Interviewer: This site on cysteine dioxygenase from a Flavobacteriales bacterium mixes aromatic rings with charged side chains and exposed backbone. A binder has to cover the oily parts without leaving polar groups short of partners.

The target sequence is: MIVKNINTPKELIEQLKRVESPFGYFEVLQRMDITRGAFESYFTWNEEKYTRNCLARTDEFELMVMCWEEGQETRIHDYGEAMAWVNPICGSLREERYLLSDNGTGLVKVSSLGVGTAEFSFLHTTGIHKYINEYESRSVSLHLYVKPVKSRKIYDCSDGFCKTWSEECMDDSVCVV

The starting minibinder, 63 residues long, is: MKRPMNAAEKAYADRLLAMDDDARAQIKDHFERGSNDNVEIERLMRLAIRLYKKLLAFADRHE

Co-folded model of the target and the binder:
């Protein structure tokens, strides 16, 4: 068997564009061996919230880098029917996963785990979660969505009552790669 | 090393390949069924990634 790593973001994007099945995305990601340095030109930082930096978008997938100052977090959300794959490039993220309560009025946290650079998070449709940069410093994560996420549901369950609404995702209409 | 694999080395490589093929087949089955068992899919993906890295390291030593 001839086995070849994918060593650059451009190679990753080219291989992702050739995928013809949902399983094929895993086959590409399995071969990824890309250093932090190869991604650094895509990093942007914002003191008020994490950033989203599109590397590639087609009708079939969206690949982006998200950059997190210490303590930055998402709201609790889901991706609808999109498959989501998240792999930290540096630092780490805490991922909290949730289920709707039996009566649908609240959320039950079902896991809270650290995801480091040797690890990933995978959600195959309809996963409710949030990310928090609890690392001592900046973190950066690589995100693959299949298909691109056009909108996502936000959950705000303060005061014991869940408010939910859909938000269109802020698209970077120009991807940097 | 630029030498051919001996019988023990080939047996080891064949075992890694079989384990990787099995893990990948199970992942593919989950995707084809539309499974939402994310914990099991993640476990299988971690296994397949680990096996792939071992195969790469093995290939580098014997090619």
């Amino acid at each position: 068997m001839i086995v070849k790593n994918i060593n650059t973001p451009k190679e990753l994007i080219e291989q992702l564009k050739r995928v013809e099945s949902p399983f094929g995305y895993f086959e590409v990601l399995q071969r990824m061996d890309i250093t932090r340095g190869a991604f650094e030109s895509y990093f942007t930082w914002n003191e008020e919230k994490y950033t989203r930096n599109c590397l590639a978008r087609t009708d079939e997938f969206e690949l982006m880098v998200m950059c997190w100052e210490e303590g930055q977090e998402t709201r609790i959300h889901d991706y609808g029917e999109a498959m989501a794959w998240v792999n930290p490039i540096c630092g780490s993220l805490r991922e909290e996963r949730y289920l709707l309560s039996d009566n649908g009025t609240g959320l039950v946290k079902v896991s809270s785990l650290g995801v480091g650079t040797a690890e990933f998070s995978f959600l195959h449709t309809t996963g409710i979660h949030k990310y928090i940069n609890e690392y001592e410093s900046r973190s950066v994560s690589l995100h693959l969505y299949v298909k691109p996420v056009k909108s996502r549901k936000i959950y705000d369950c303060s005061d014991g009552f869940c408010k939910t609404w859909s938000e269109e995702c802020m698209d970077d209409s120009v991807c940097v790669v | 090393m630029k030498r051919p694999m001996n019988a023990a080395e080939k047996a080891y490589a064949d075992r890694l390949l079989a384990m990787d093929d099995d893990a990948r087949a199970q992942i593919k089955d989950h995707f084809e069924r539309g499974s939402n068992d994310n914990v099991e899919i993640e476990r299988l993906m971690r296994l397949a990634i680990r096996l792939y890295k071992k195969l790469l390291a093995f290939a580098d030593r014997h090619e």

Designer: All structures and changes in binding here are computed predictions, not measurements.

Interviewer: Does R46I make the binder bind the target better?

Designer: No, it is predicted to bind worse. Arg46, on the binder's second helix, lies against target Phe120 and hydrogen-bonds to its backbone. An isoleucine side chain cannot make that bond, which may be why the mutant has no reliable pose.

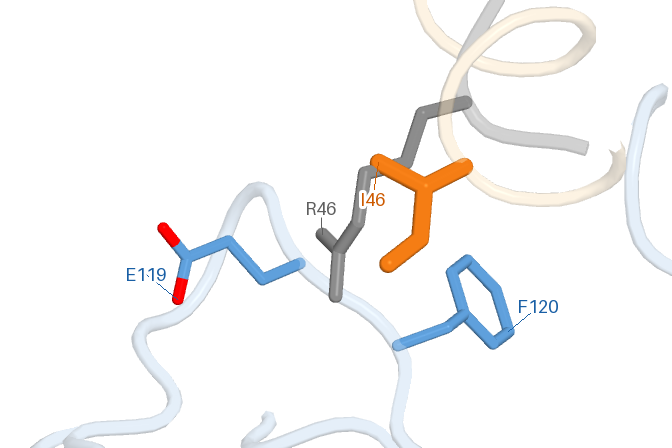
R46I near target Glu119 and Phe120, with the old side chain gray, the new one orange and target residues blue. In every panel, a dashed line is a polar contact in that particular model; only those that persist from model to model count as bonds in the text.

Interviewer: Is the mutant with R24L and F31A worth pursuing?

Designer: No, modelled binding is weaker. On the binder's first helix, Arg24 forms a salt bridge with target Glu27 and a hydrogen bond with Gln30. Binder Phe31 nestles among target Pro22, Phe23, Met83 and Phe122. The mutant's placement is uncertain, and either loss could be responsible.

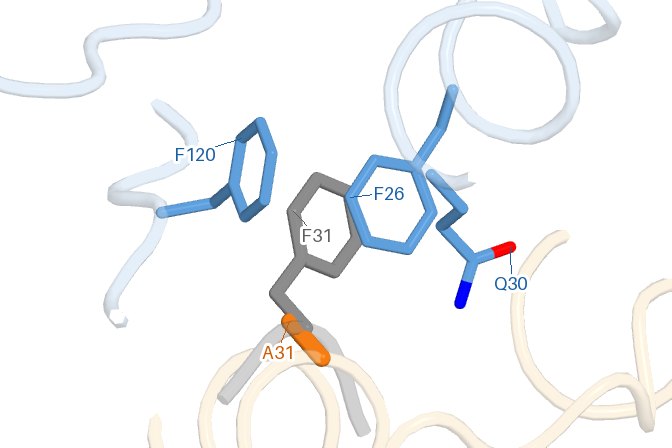
F31A with target Phe26, Gln30 and Phe120, the old binder overlaid on the new pose.

Interviewer: Does E42Q make the binder less effective?

Designer: Yes, it is predicted to be less effective. Binder Glu42, on the second helix, pairs with target Arg97 and hydrogen-bonds to the backbone of Phe122. Glutamine is similar in size but neutral, and no clear pose emerges, so the charge probably matters.

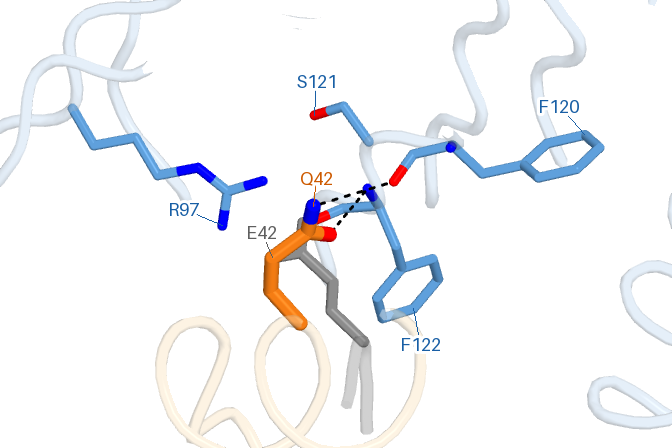
E42Q beside target Arg97, Phe120, Ser121 and Phe122.

Interviewer: True or false: M45W makes a weaker binder.

Designer: True, much weaker in the prediction. Met45, midway along the binder's second helix, fits among target Phe26, Trp85, Phe120 and Phe122. A rigid indole is probably too bulky for that space, though there is no dependable pose to confirm it.

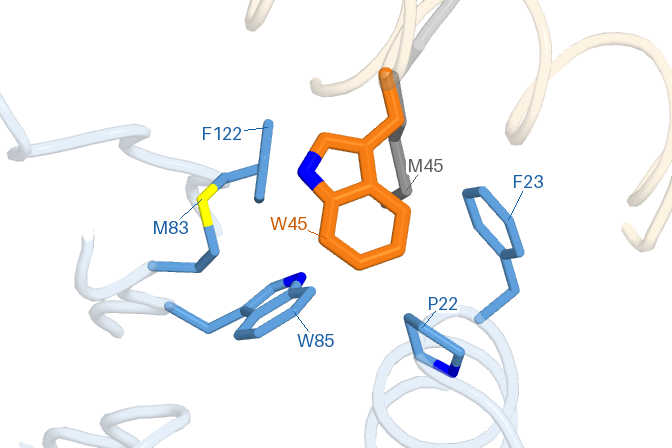
M45W with target Phe23, Met83, Trp85 and Phe122, the old binder overlaid on the new pose.

Interviewer: Does K28I reduce affinity?

Designer: Yes, predicted affinity falls sharply. Binder Lys28, on the first helix, rests against only target Phe23, yet the mutant cannot be placed reliably. That contact does not explain so large a loss.

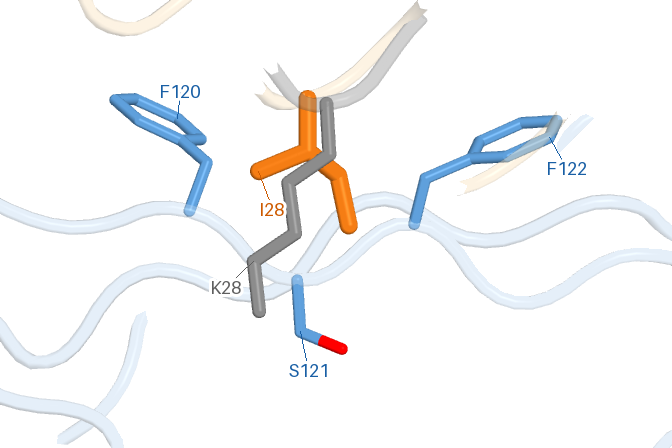
K28I with target Phe120, Ser121 and Phe122, the old binder overlaid on the new pose.

Interviewer: Is F31K with L56F predicted to improve on the current lead?

Designer: No, it is a large step backward, with no convincing pose. Binder Phe31 trades its ring for a charge at a hydrophobic patch, which is plausibly costly. But binder Leu56, late in the second helix beside target Val3 and Asn5, also grows, so the effects cannot be separated.

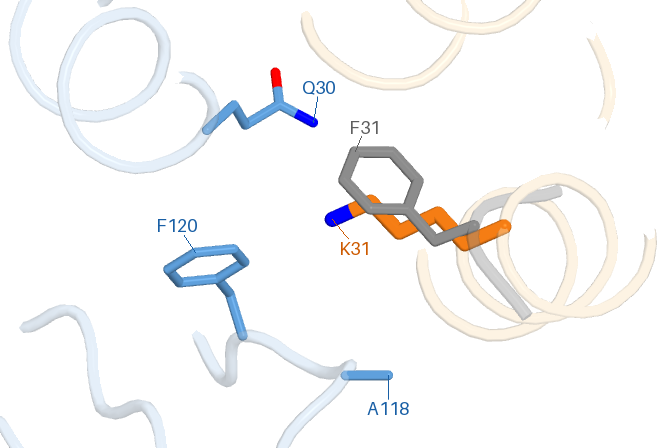
F31K with target Gln30, Ala118 and Phe120, the old binder overlaid on the new pose.

Interviewer: Does E42I improve binding?

Designer: No, computed binding is far worse. Isoleucine can supply neither the salt bridge to target Arg97 nor the side-chain bond to the Phe122 backbone, and the pose is unresolved. The milder loss with glutamine suggests that polarity or shape counts here as well as charge.

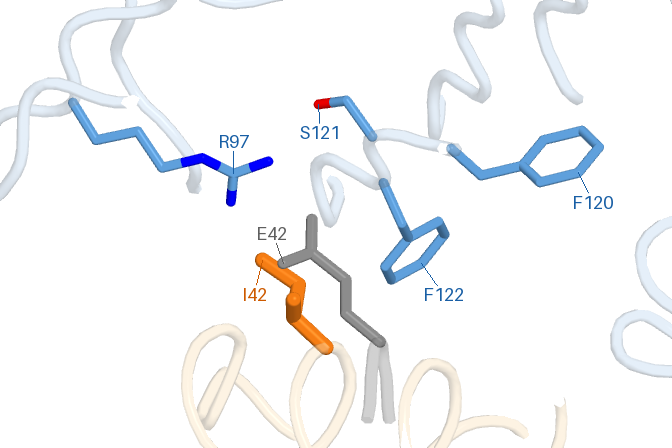
E42I beside target Arg97, Phe120, Ser121 and Phe122.

Interviewer: Is A48G worth pursuing?

Designer: Not for binding, which is predicted to stay about the same. Binder Ala48, on the second helix, touches target Phe26, and its backbone hydrogen-bonds to Gln30. The mutant adopts a different pose, where glycine only grazes target His124. The contacts do not explain the tie.

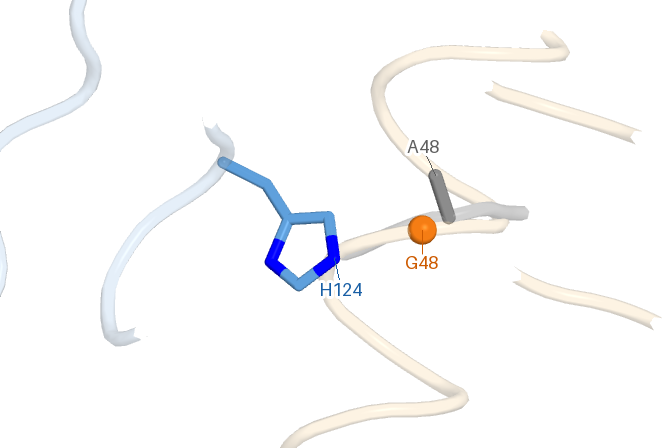
A48G with target His124, the old binder overlaid on the new pose.

Interviewer: Does Y52F render the binder less effective?

Designer: No, it is modelled as about equally effective. Binder Tyr52, on the second helix, contacts target Val3, Gln30 and Arg31 and hydrogen-bonds to the Lys4 backbone. Phenylalanine keeps the packing and loses the bond, which seems dispensable or offset by small changes elsewhere. The starting design remains the current lead.

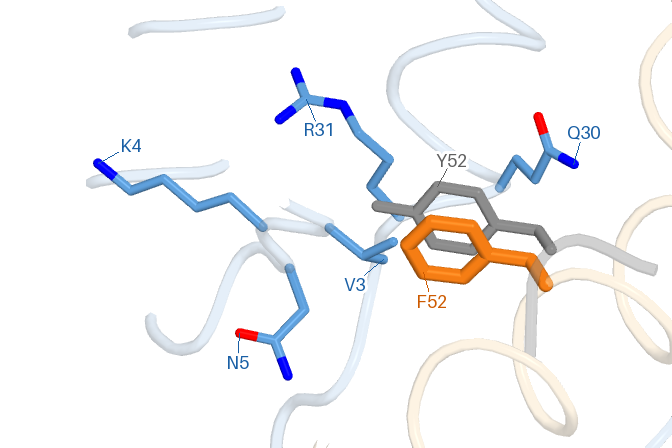
Y52F among target Val3, Lys4, Asn5, Gln30 and Arg31.

Interviewer: True or false: D20Y weakens binding.

Designer: False, predicted binding strengthens, and this becomes the current lead. On the binder's first helix, Tyr20 hydrogen-bonds to target Gln30, as Asp20 does. Binder Tyr52 gains contact with target Ile2 but loses its Val3 packing and Lys4 bond, and binder Ala48 loses its bond to Gln30. These shifts do not clearly account for the gain.

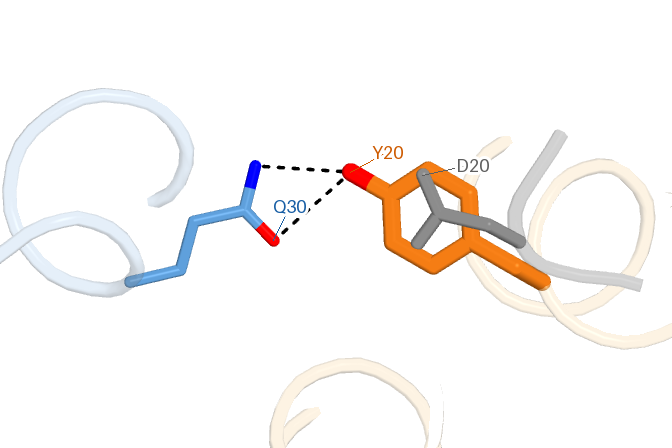
D20Y beside target Gln30.

Interviewer: Do Y20I and A48L together reduce affinity?

Designer: Yes, affinity is expected to drop greatly. Binder Ile20 loses the bond to target Gln30 and finds no lasting partner, while binder Leu48 reaches target Phe23 as well as Phe26. The pose shifts, adding some contacts but breaking bonds to the target backbone at Val3 and His124. Either edit could contribute.

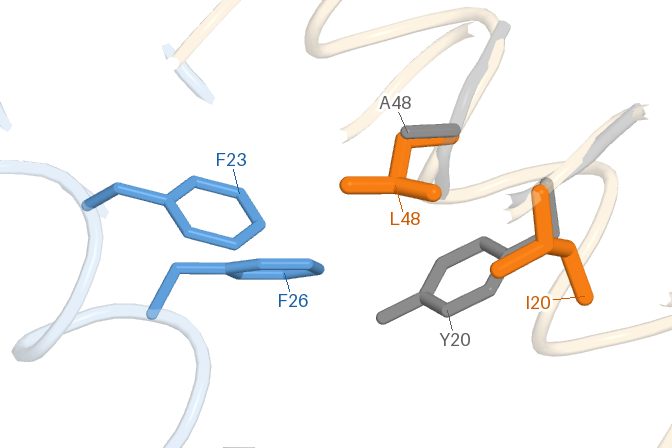
A48L and Y20I with target Phe23 and Phe26, the old binder overlaid on the new pose.

Interviewer: Is I27V with M45Q predicted to improve on the current lead?

Designer: Yes, it is an improvement, and both edits carry forward. Binder Val27, on the first helix, keeps isoleucine's contacts with target Phe23 and Phe26. Binder Gln45 stays among the rings and hydrogen-bonds to target Trp85, which methionine only touches. Binder Phe31 now reaches that tryptophan too. The new bond may help, but neither edit is tested alone.

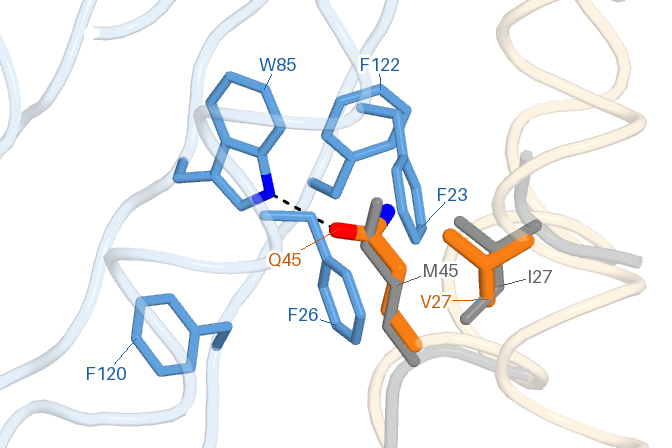
M45Q and I27V among target Phe23, Phe26, Trp85, Phe120 and Phe122.

Interviewer: Does V27W make it bind better?

Designer: No, it is predicted to bind far worse. Binder Val27 sits against target Phe23 and Phe26, and tryptophan yields no trustworthy pose. Since both valine and isoleucine fit, crowding is a likely cause.

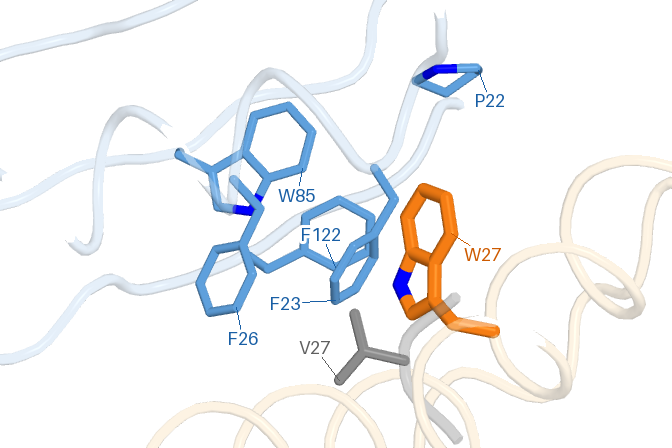
V27W near target Pro22, Phe23, Phe26, Trp85 and Phe122.

Interviewer: Is Y52R worth pursuing?

Designer: Yes, modelled binding improves, making this the current lead. Binder Arg52 keeps tyrosine's contacts with target Gln30 and Arg31, and the bond tyrosine by now makes to the Val3 backbone. It adds packing against target Ile2 and hydrogen bonds to Asn5 and the Gln30 backbone. Arginine's several donors apparently outweigh the like charge of nearby target Arg31.

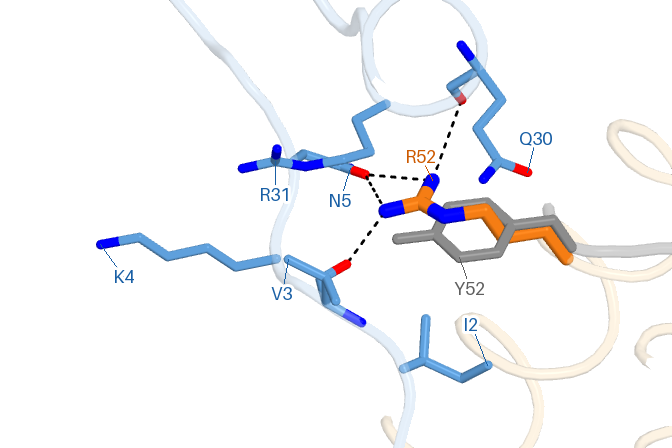
Y52R among target Ile2, Val3, Asn5, Gln30 and Arg31.

Interviewer: Do F31G and L56A make the binder less effective?

Designer: Yes, far less effective by prediction, with no settled pose. Glycine removes the binder ring that meets target Pro22, Phe23, Met83, Trp85 and Phe122, and may loosen the helix. Alanine shortens binder Leu56, which touches target Ile2. Lost hydrophobic packing at either position could be responsible.

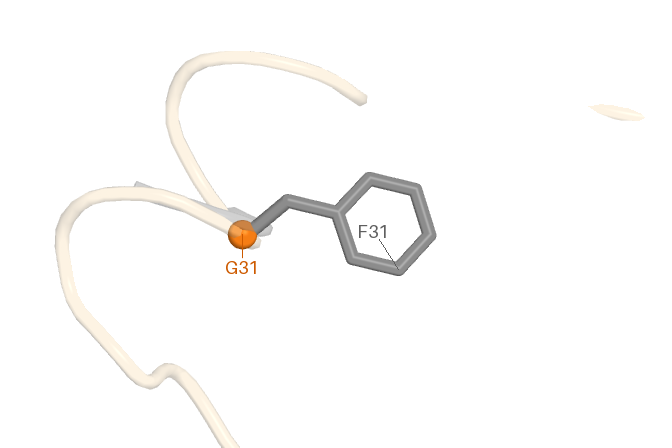
F31G, with the old binder overlaid on the new pose.

Interviewer: True or false: N38D makes a weaker binder.

Designer: False, computed binding barely shifts. Binder Asn38, early in the second helix, contacts target Leu123 and His124 and hydrogen-bonds to the latter's backbone. Aspartate keeps all this and adds a bond to that histidine's side chain, without evident benefit. The edit is not kept.

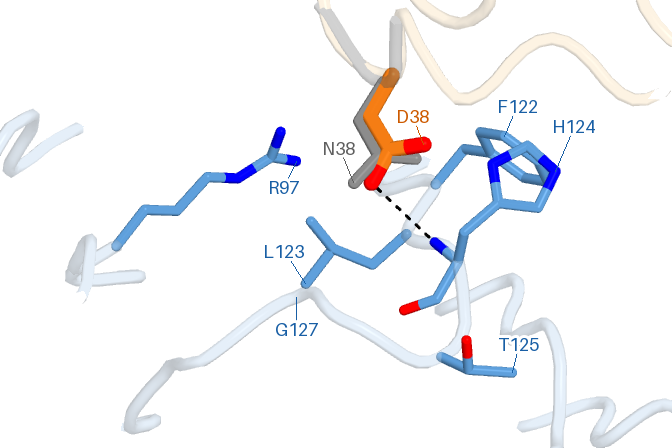
N38D near target Arg97, Phe122, Leu123 and His124.

Interviewer: Which design is best overall?

Designer: The one carrying D20Y, I27V, M45Q and Y52R. It is predicted to bind far better than the start, with a confidently modelled interface.

Its sequence is: MKRPMNAAEKAYADRLLAMYDDARAQVKDHFERGSNDNVEIERLQRLAIRLRKKLLAFADRHE

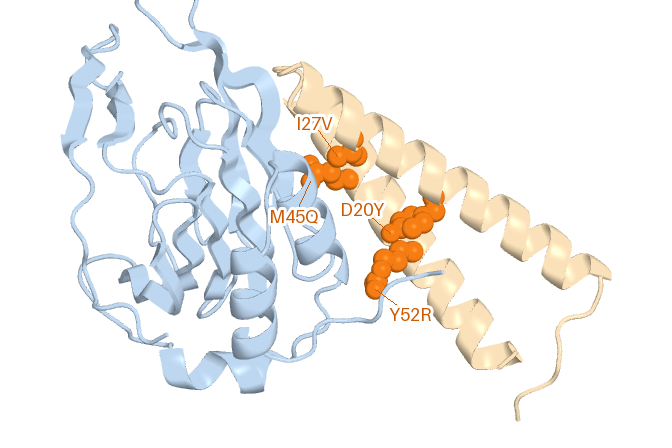
The final complex, with the target pale blue, the binder pale orange and side chains that differ from the start as orange spheres.

Interviewer: What does this target want from a binder?

Designer: The predictions favor closely fitting hydrophobic cover for the target's aromatic patch, supplied by binder Val27, Phe31, Ile41, Ala48 and Ile49. Within that cover, binder Gln45, favored together with Val27, offers a polar tip to target Trp85.

Around the patch, they favor an acid at binder position 42 facing target Arg97, and arginines at binder positions 46 and 52 to reach the target backbone. Tyrosine is preferred to aspartate at binder position 20, while 38 accepts asparagine or aspartate.

They disfavor tryptophan at binder positions 27 and 45, loss of the charge at 42, and isoleucine at 28 or 46. Keeping binder Phe31 also looks prudent, since every mutant lacking it fares worse, although each carries a second edit.